Designing an antibody against a putative endonuclease

Our target is a putative endonuclease from Bacteroidota: MFTVYILFSKQLQKYYVGYSSKNAQDRLKEHLYNHKGFTAKAKDWNIIYKIEMNSKSEALMLERKIKKIGAKRFLNEIASR

We start from this antibody Fv, numbered sequentially along each chain: VH: QVQLQESGPGLVKPSETLSLTCTVSGFSMDISFLHWVRQAPGKGLEWLGVILGSILTRYNTPFTSRLTISVDTSKNQFSLKLSSVTAADTAVYYCARLRELSLLHWGQGTLVTVSS VL: EIVLTQSPDFQSVTPKEKVTITCRASQSVDNKLHWYQQKPDQSPKLLIKHASELVSGIPSRFSGSGSGTDFTLTINSLEAEDAATYYCQQLDLSSSTFGQGTKLEIK

Computed backbone of the complex, before any changes:
Amino acid sequence: MFTVYILFSKQLQKYYVGYSSKNAQDRLKEHLYNHKGFTAKAKDWNIIYKIEMNSKSEALMLERKIKKIGAKRFLNEIASR
Amino acid sequence: QVQLQESGPGLVKPSETLSLTCTVSGFSMDISFLHWVRQAPGKGLEWLGVILGSILTRYNTPFTSRLTISVDTSKNQFSLKLSSVTAADTAVYYCARLRELSLLHWGQGTLVTVSS
Amino acid sequence: EIVLTQSPDFQSVTPKEKVTITCRASQSVDNKLHWYQQKPDQSPKLLIKHASELVSGIPSRFSGSGSGTDFTLTINSLEAEDAATYYCQQLDLSSSTFGQGTKLEIK
């Protein structure tokens, strides 16, 4: 099982898009422990979207698509607001 | 204005492949989840599958061996192919677009009859 | 597979009455349950999304409630044009099922 997820930080007003073989909540904990990379810039990251995928290749393709078009635009297409 | 329109042959012979096309306008196809749903005469709605561009396809379990959903973004079309059809595949076929995790926009539907 | 069971299958109703249709899921779908109206020879029309959110342009006599496994569509004061078949649907981004439908007729 692979999860594509979108995090949002109110402090930074920024989105982060990733994928993992772990569930999204466990992956969020790792981001909050991590002292490097983009997610280390804040401690208020929250999961605002997740979708489970059957394969790694599908998760990578979806993650790249969301990054290319932008997380906010993607969410506006599929979420109620 | 969002529009979806199904097209294809109304009659298909048993054992052949049913092919349908949905032509879309008024939204970006490459970021949309696009669905096929069918309804046999006098019966309920049956979800067939979904596609997101060339990235992701999911098919309802009974159809995984027979169903292919594909997209042609240059023509603003996505397509359904169902192989080895029988009379049980006679139905109205709908294409639909997901918005807000629900199927908000639907085509008008097209009847496909499987008969000799 | 998540199975959705609607009740009743059929109901004959008088205008201005309150109508209740139920949908029970075989496992929790949280609030990812939607209601559609379908009139003869027409495509389905979304009425209620996410169990209880009325879709823009749908009359306020329609309402939905529930979460998890038990859901209800209510028509408060039925009108003649509400004669139709109603479907519940569970949907996530990778799979979906519909209930078997509930047909409402006017007496």

All the structures and binding outcomes here are computed, not measured.

We begin with heavy-chain G53L, at a CDR-H2 glycine with no steady target contact. Predicted binding is stronger, and this becomes the running best. The leucine rests against target K65, I69 and F74, probably covering a hydrophobic patch that glycine leaves bare. Salt bridges also appear, from heavy-chain R99 to target E77 and from light-chain E53 to target R81.

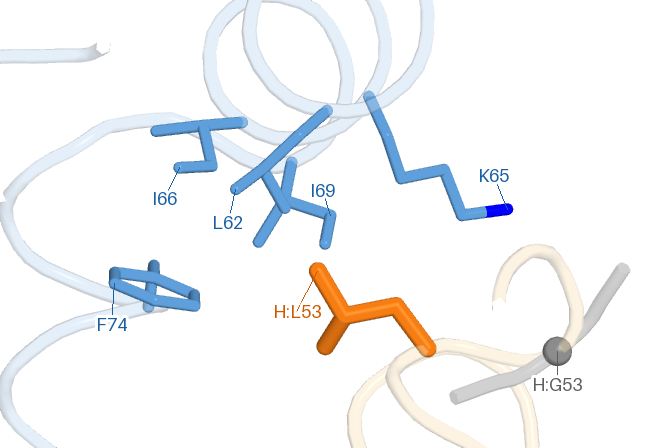
Heavy-chain G53L, with the old residue overlaid on the new pose in gray, the new one in orange, and target residues including K65, I69 and F74 in blue. Here and below, any dashes link polar atoms that lie close in one sampled model; a bond that most other predictions lack is treated as absent in the text.

Next comes heavy-chain I31W+I55Y. In CDR-H1, I31 touches target I69, R73 and E77; in CDR-H2, I55 touches target M61 and K65. Computed binding goes down. Both rings find contacts, but the pose shifts and heavy-chain L53 loses its patch, suggesting that the added bulk displaces it.

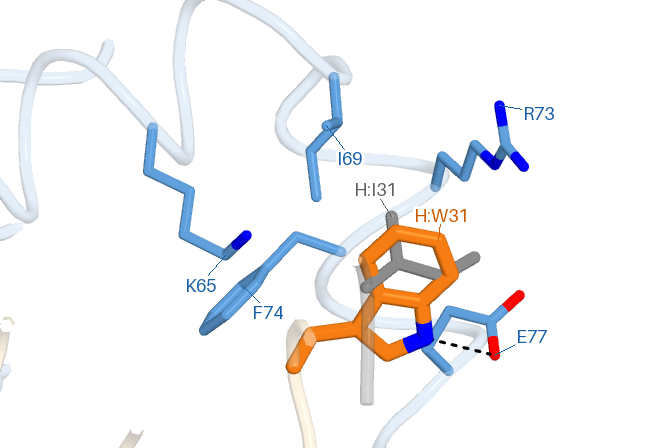
Heavy-chain I31W beside target K65, I69 and F74.

Heavy-chain R99Y replaces the CDR-H3 arginine that pairs with target E77 and hydrogen-bonds to the target backbone at N76 and E77. Predicted binding is about the same, so arginine stays. Tyrosine only grazes target E77 and I78, so those polar bonds apparently add little overall.

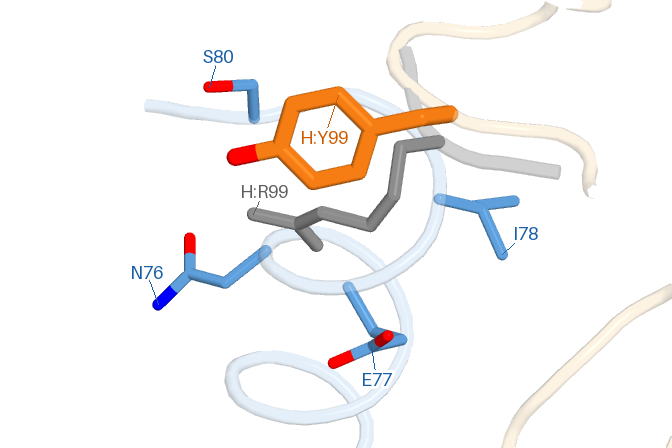
Heavy-chain R99Y near target N76, E77 and I78.

Now take heavy-chain L53S + light-chain L93G. The first leucine covers target K65, I69 and F74; the second, in CDR-L3, meets target Y49, I51 and I78. The modelled interaction gets weaker. Serine merely brushes target K65 and glycine holds no steady contact, so lost packing at either site could be responsible.

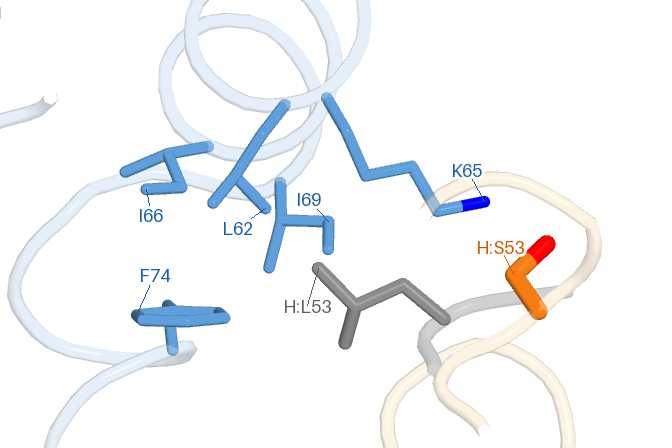
Heavy-chain L53S facing target K65, I69 and F74.

Heavy-chain L53M+I55V changes the leucine on that same patch and the isoleucine against target M61 and K65. Predicted binding is weaker. Methionine reaches target L62, K65 and F74 but misses I69, while the shorter valine hardly reaches its partners. Shape seems to matter as well as hydrophobicity.

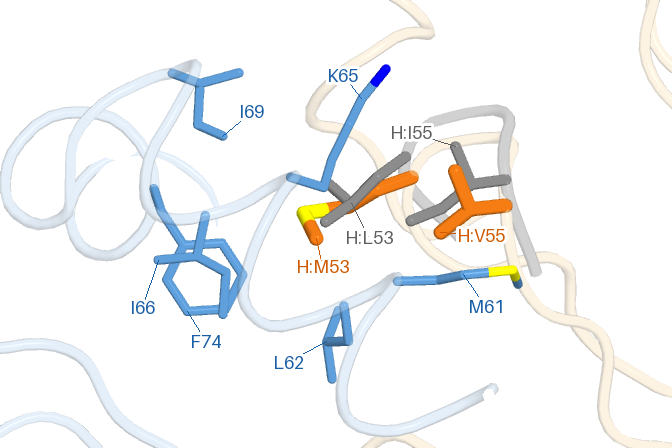
Heavy-chain L53M+I55V with target M61, L62, K65, I69 and F74.

What about heavy-chain L56R+E100R? In CDR-H2, L56 lies against target E58 and M61; in CDR-H3, E100 touches target S80 and shares a backbone hydrogen bond with target I78. Computed binding goes down sharply. R56 pairs with target E58 but leaves M61, and R100 contacts target A79, S80 and R81 without the backbone bond. Those losses may outweigh the new salt bridge.

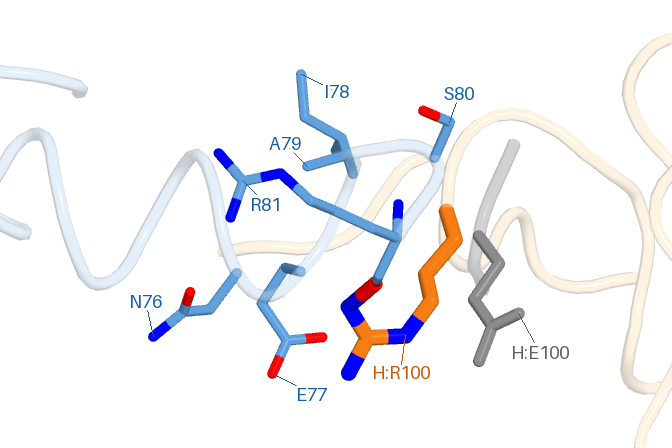
Heavy-chain E100R alongside target I78, A79, S80 and R81.

Heavy-chain D30W+I31Q replaces an aspartate salt-bridged to target K65 and the isoleucine against target I69, R73 and E77. The modelled interaction gets far weaker. No reliable pose emerges, so contacts cannot tell us why.

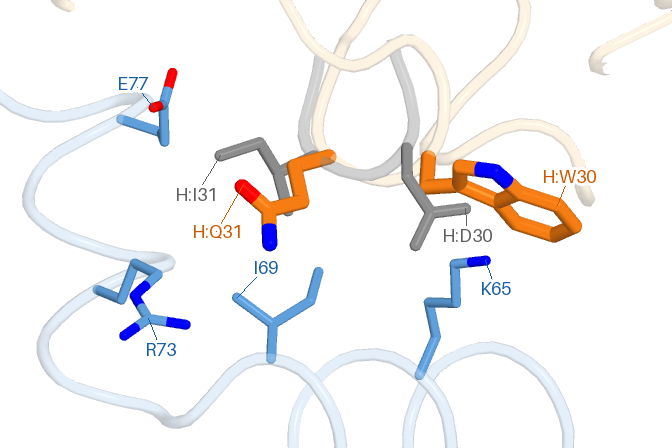
Heavy-chain D30W+I31Q with target K65, I69, R73 and E77.

Heavy-chain I55R changes only the isoleucine on target M61 and K65. Computed binding goes down. Arginine keeps the first contact and loses the second, plausibly because it fits this surface less well and brings positive charge near a lysine.

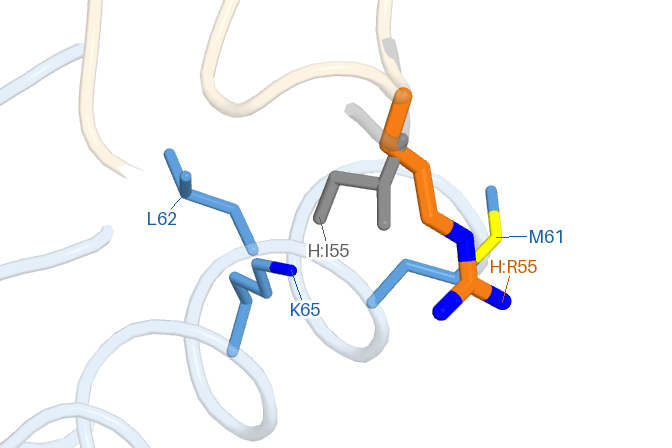
Heavy-chain I55R beside target M61, L62 and K65.

With heavy-chain R97K, we edit a CDR-H3 arginine that pairs with target E77. Predicted binding is essentially unchanged, and the running best stands. Lysine makes the same salt bridge, which suggests that either positive side chain serves.

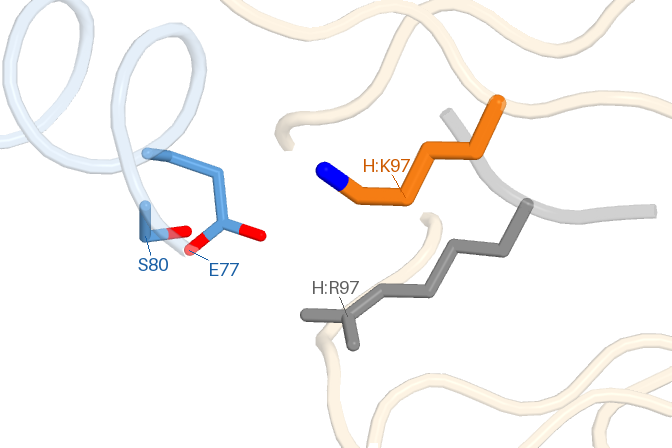
Heavy-chain R97K near target E77 and S80.

Consider heavy-chain I31Q+L101T. The isoleucine contacts target I69, R73 and E77, while the CDR-H3 leucine rests on target I78 and A79, bonding backbone to backbone with I78. The modelled interaction gets weaker. Glutamine hydrogen-bonds to target R73, and threonine touches target S80 instead. The pose shifts, and heavy-chain L56 and R58 lose their hold around target E58. The original nonpolar pair may help seat the antibody.

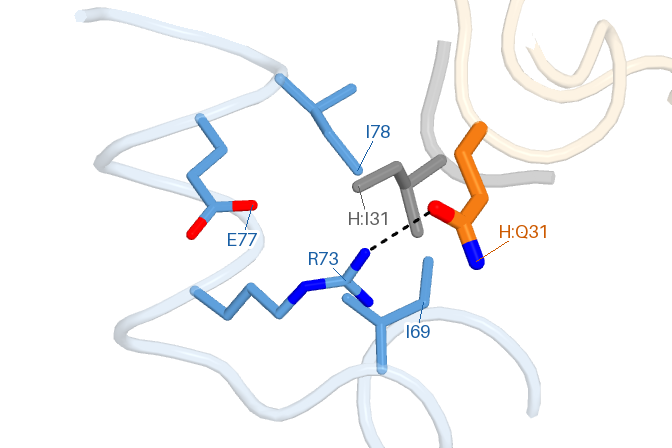
Heavy-chain I31Q among target I69, R73 and E77.

Heavy-chain L53W + light-chain L93V revisits two leucines, one on target K65, I69 and F74, the other on target Y49, I51 and I78. Predicted binding is much weaker. Tryptophan may be too large, but without a trustworthy pose that is a guess, and valine could contribute.

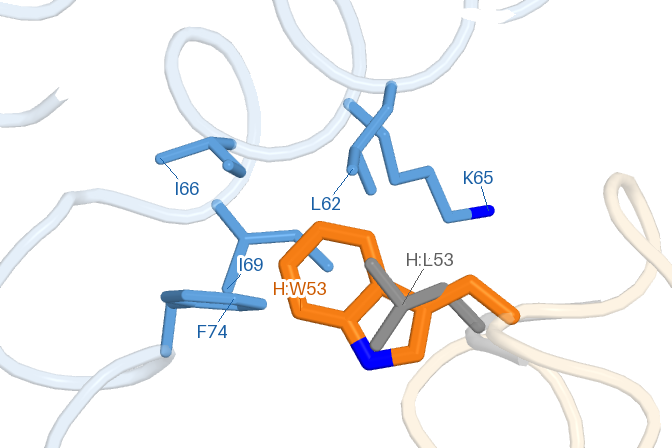
Heavy-chain L53W with target K65, I69 and F74.

In heavy-chain F33W+I55E, we change a CDR-H1 phenylalanine against target F74 and I78, and the isoleucine against target M61 and K65. Computed binding goes down steeply. Both replacements keep those partners, but heavy-chain D30 loses its salt bridge to target K65, and heavy-chain L53 slips from target I69 toward L62. The cost may lie in disturbing these neighbours.

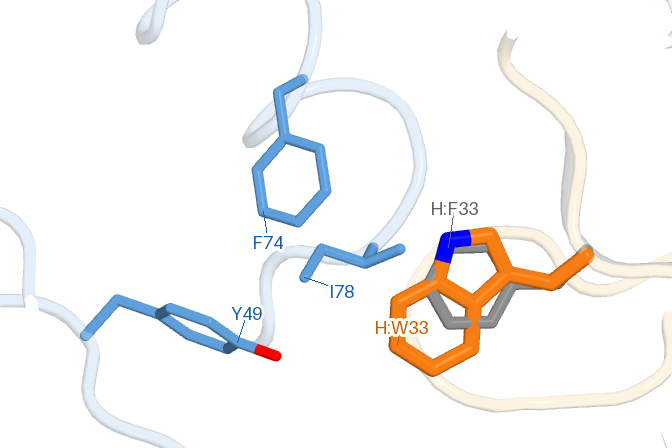
Heavy-chain F33W beside target Y49, F74 and I78.

Heavy-chain L56N+R97K alters the leucine on target E58 and M61 and the arginine paired with target E77. Predicted binding comes out weaker. Lysine keeps the salt bridge, while asparagine touches target M53 instead. Since R97K alone makes little difference, losing the leucine's packing is the likelier cause.

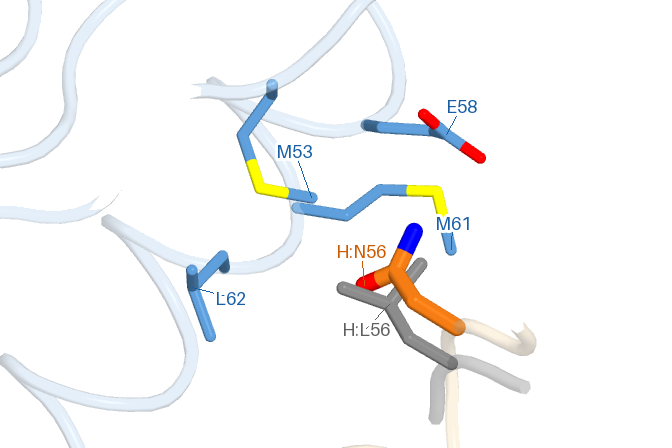
Heavy-chain L56N near target M53, E58 and M61.

Now heavy-chain F33V+E100Q. The phenylalanine sits against target F74 and I78; the glutamate touches target S80 and shares a backbone bond with I78. The modelled interaction gets stronger, and both edits enter the running best. Valine only skims target I78, while glutamine keeps the glutamate's contacts and adds target R81. Removing the charge may help, but this variant cannot separate the two edits.

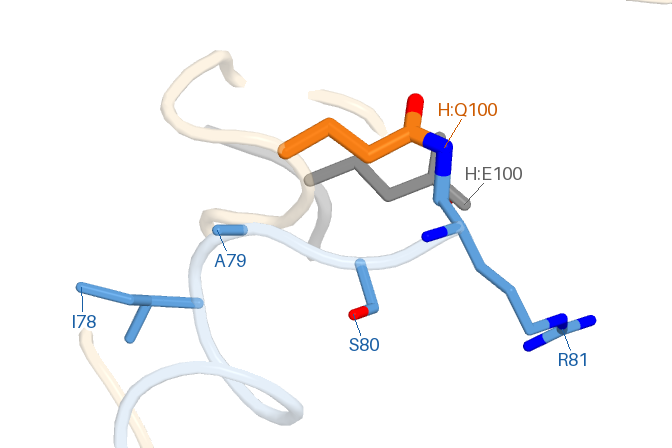
Heavy-chain E100Q alongside target I78, S80 and R81.

Heavy-chain S28D edits a CDR-H1 serine with no lasting target contact. Computed binding holds level, so we keep serine. Aspartate does form a salt bridge with target R73, perhaps gaining only enough to repay the cost of shedding water.

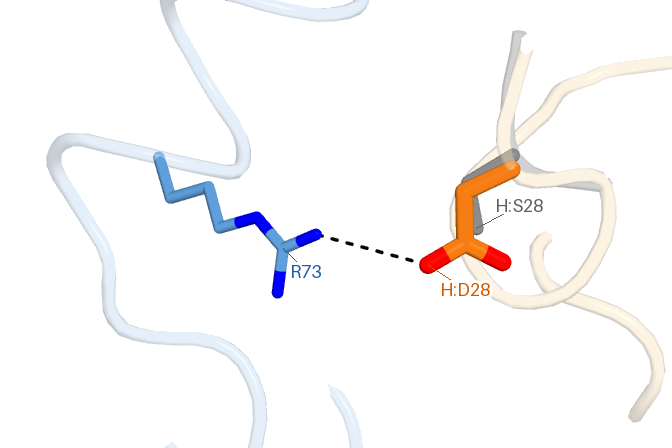
Heavy-chain S28D next to target R73.

Heavy-chain V33F + light-chain L93S replaces the valine skimming target I78 and the leucine on target Y49, I51 and I78. Computed binding goes up, making this variant the running best. Phenylalanine again meets target F74 and I78, while serine hydrogen-bonds to target Y49 and still touches I51. The restored packing, the new bond or both could explain the gain.

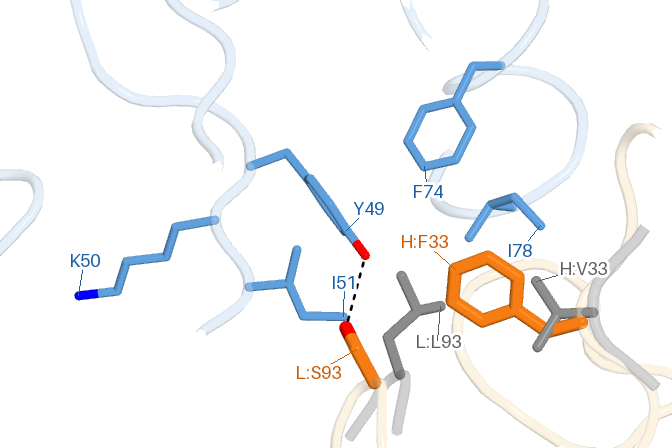
Heavy-chain V33F + light-chain L93S with target Y49, I51, F74 and I78.

Heavy-chain Q100D + light-chain S93I changes the glutamine backbone-bonded to target I78 and the serine on target Y49 and I51. Predicted binding is weaker, and neither edit stays. Aspartate keeps the backbone bond and adds a hydrogen bond to target S80; isoleucine retains only target I51. The returning negative charge or the lost bond to target Y49 may be responsible.

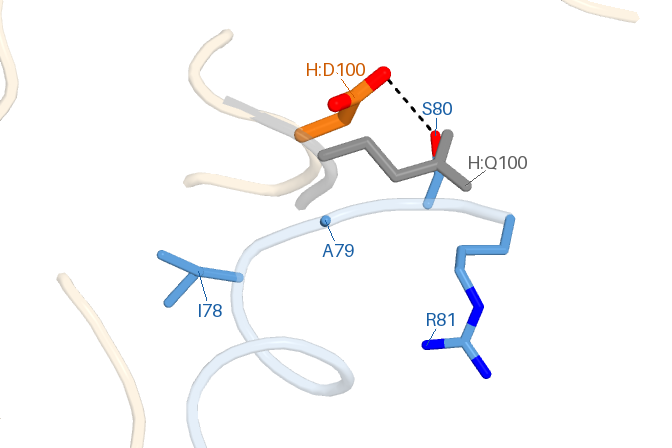
Heavy-chain Q100D beside target I78, A79 and S80.

The best design overall carries heavy-chain G53L+E100Q and light-chain L93S: VH: QVQLQESGPGLVKPSETLSLTCTVSGFSMDISFLHWVRQAPGKGLEWLGVILLSILTRYNTPFTSRLTISVDTSKNQFSLKLSSVTAADTAVYYCARLRQLSLLHWGQGTLVTVSS VL: EIVLTQSPDFQSVTPKEKVTITCRASQSVDNKLHWYQQKPDQSPKLLIKHASELVSGIPSRFSGSGSGTDFTLTINSLEAEDAATYYCQQLDSSSSTFGQGTKLEIK

Its predicted binding is far stronger than the starting design's, with moderate confidence in the modelled interface.

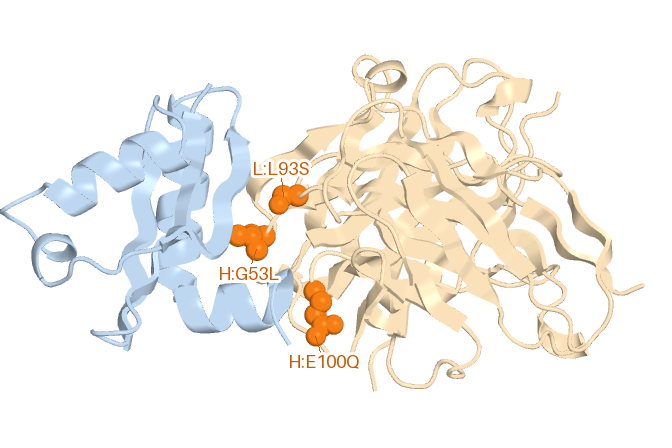
The whole final complex, with the target pale blue, the binder pale orange, and side chains that differ from the start as orange spheres.

So what does this target want? The predictions favor medium-sized hydrophobic side chains along its helices. The clearest case is heavy-chain L53, against target L62, K65, I69 and F74, flanked by heavy-chain I31, I55 and L56. Heavy-chain F33, L98 and L101 gather around target I78, whose backbone bonds to CDR-H3. Salt bridges join heavy-chain D30 to target K65, heavy-chain R58 to target E58, and arginine or lysine at heavy-chain 97 to target E77. Neutral polar residues also seem favored, glutamine at heavy-chain 100 and serine at light-chain 93, though both arrive with a second edit.

The predictions argue against arginine at heavy-chain 55 and asparagine at heavy-chain 56. On the less certain evidence of paired edits, they also discourage large rings at heavy-chain 30, 31, 53 and 55, polar replacements at heavy-chain 31, 53, 55 and 101, and charge at heavy-chain 100. An extra salt bridge need not strengthen predicted binding, so preserve the hydrophobic fit and the backbone bonds first.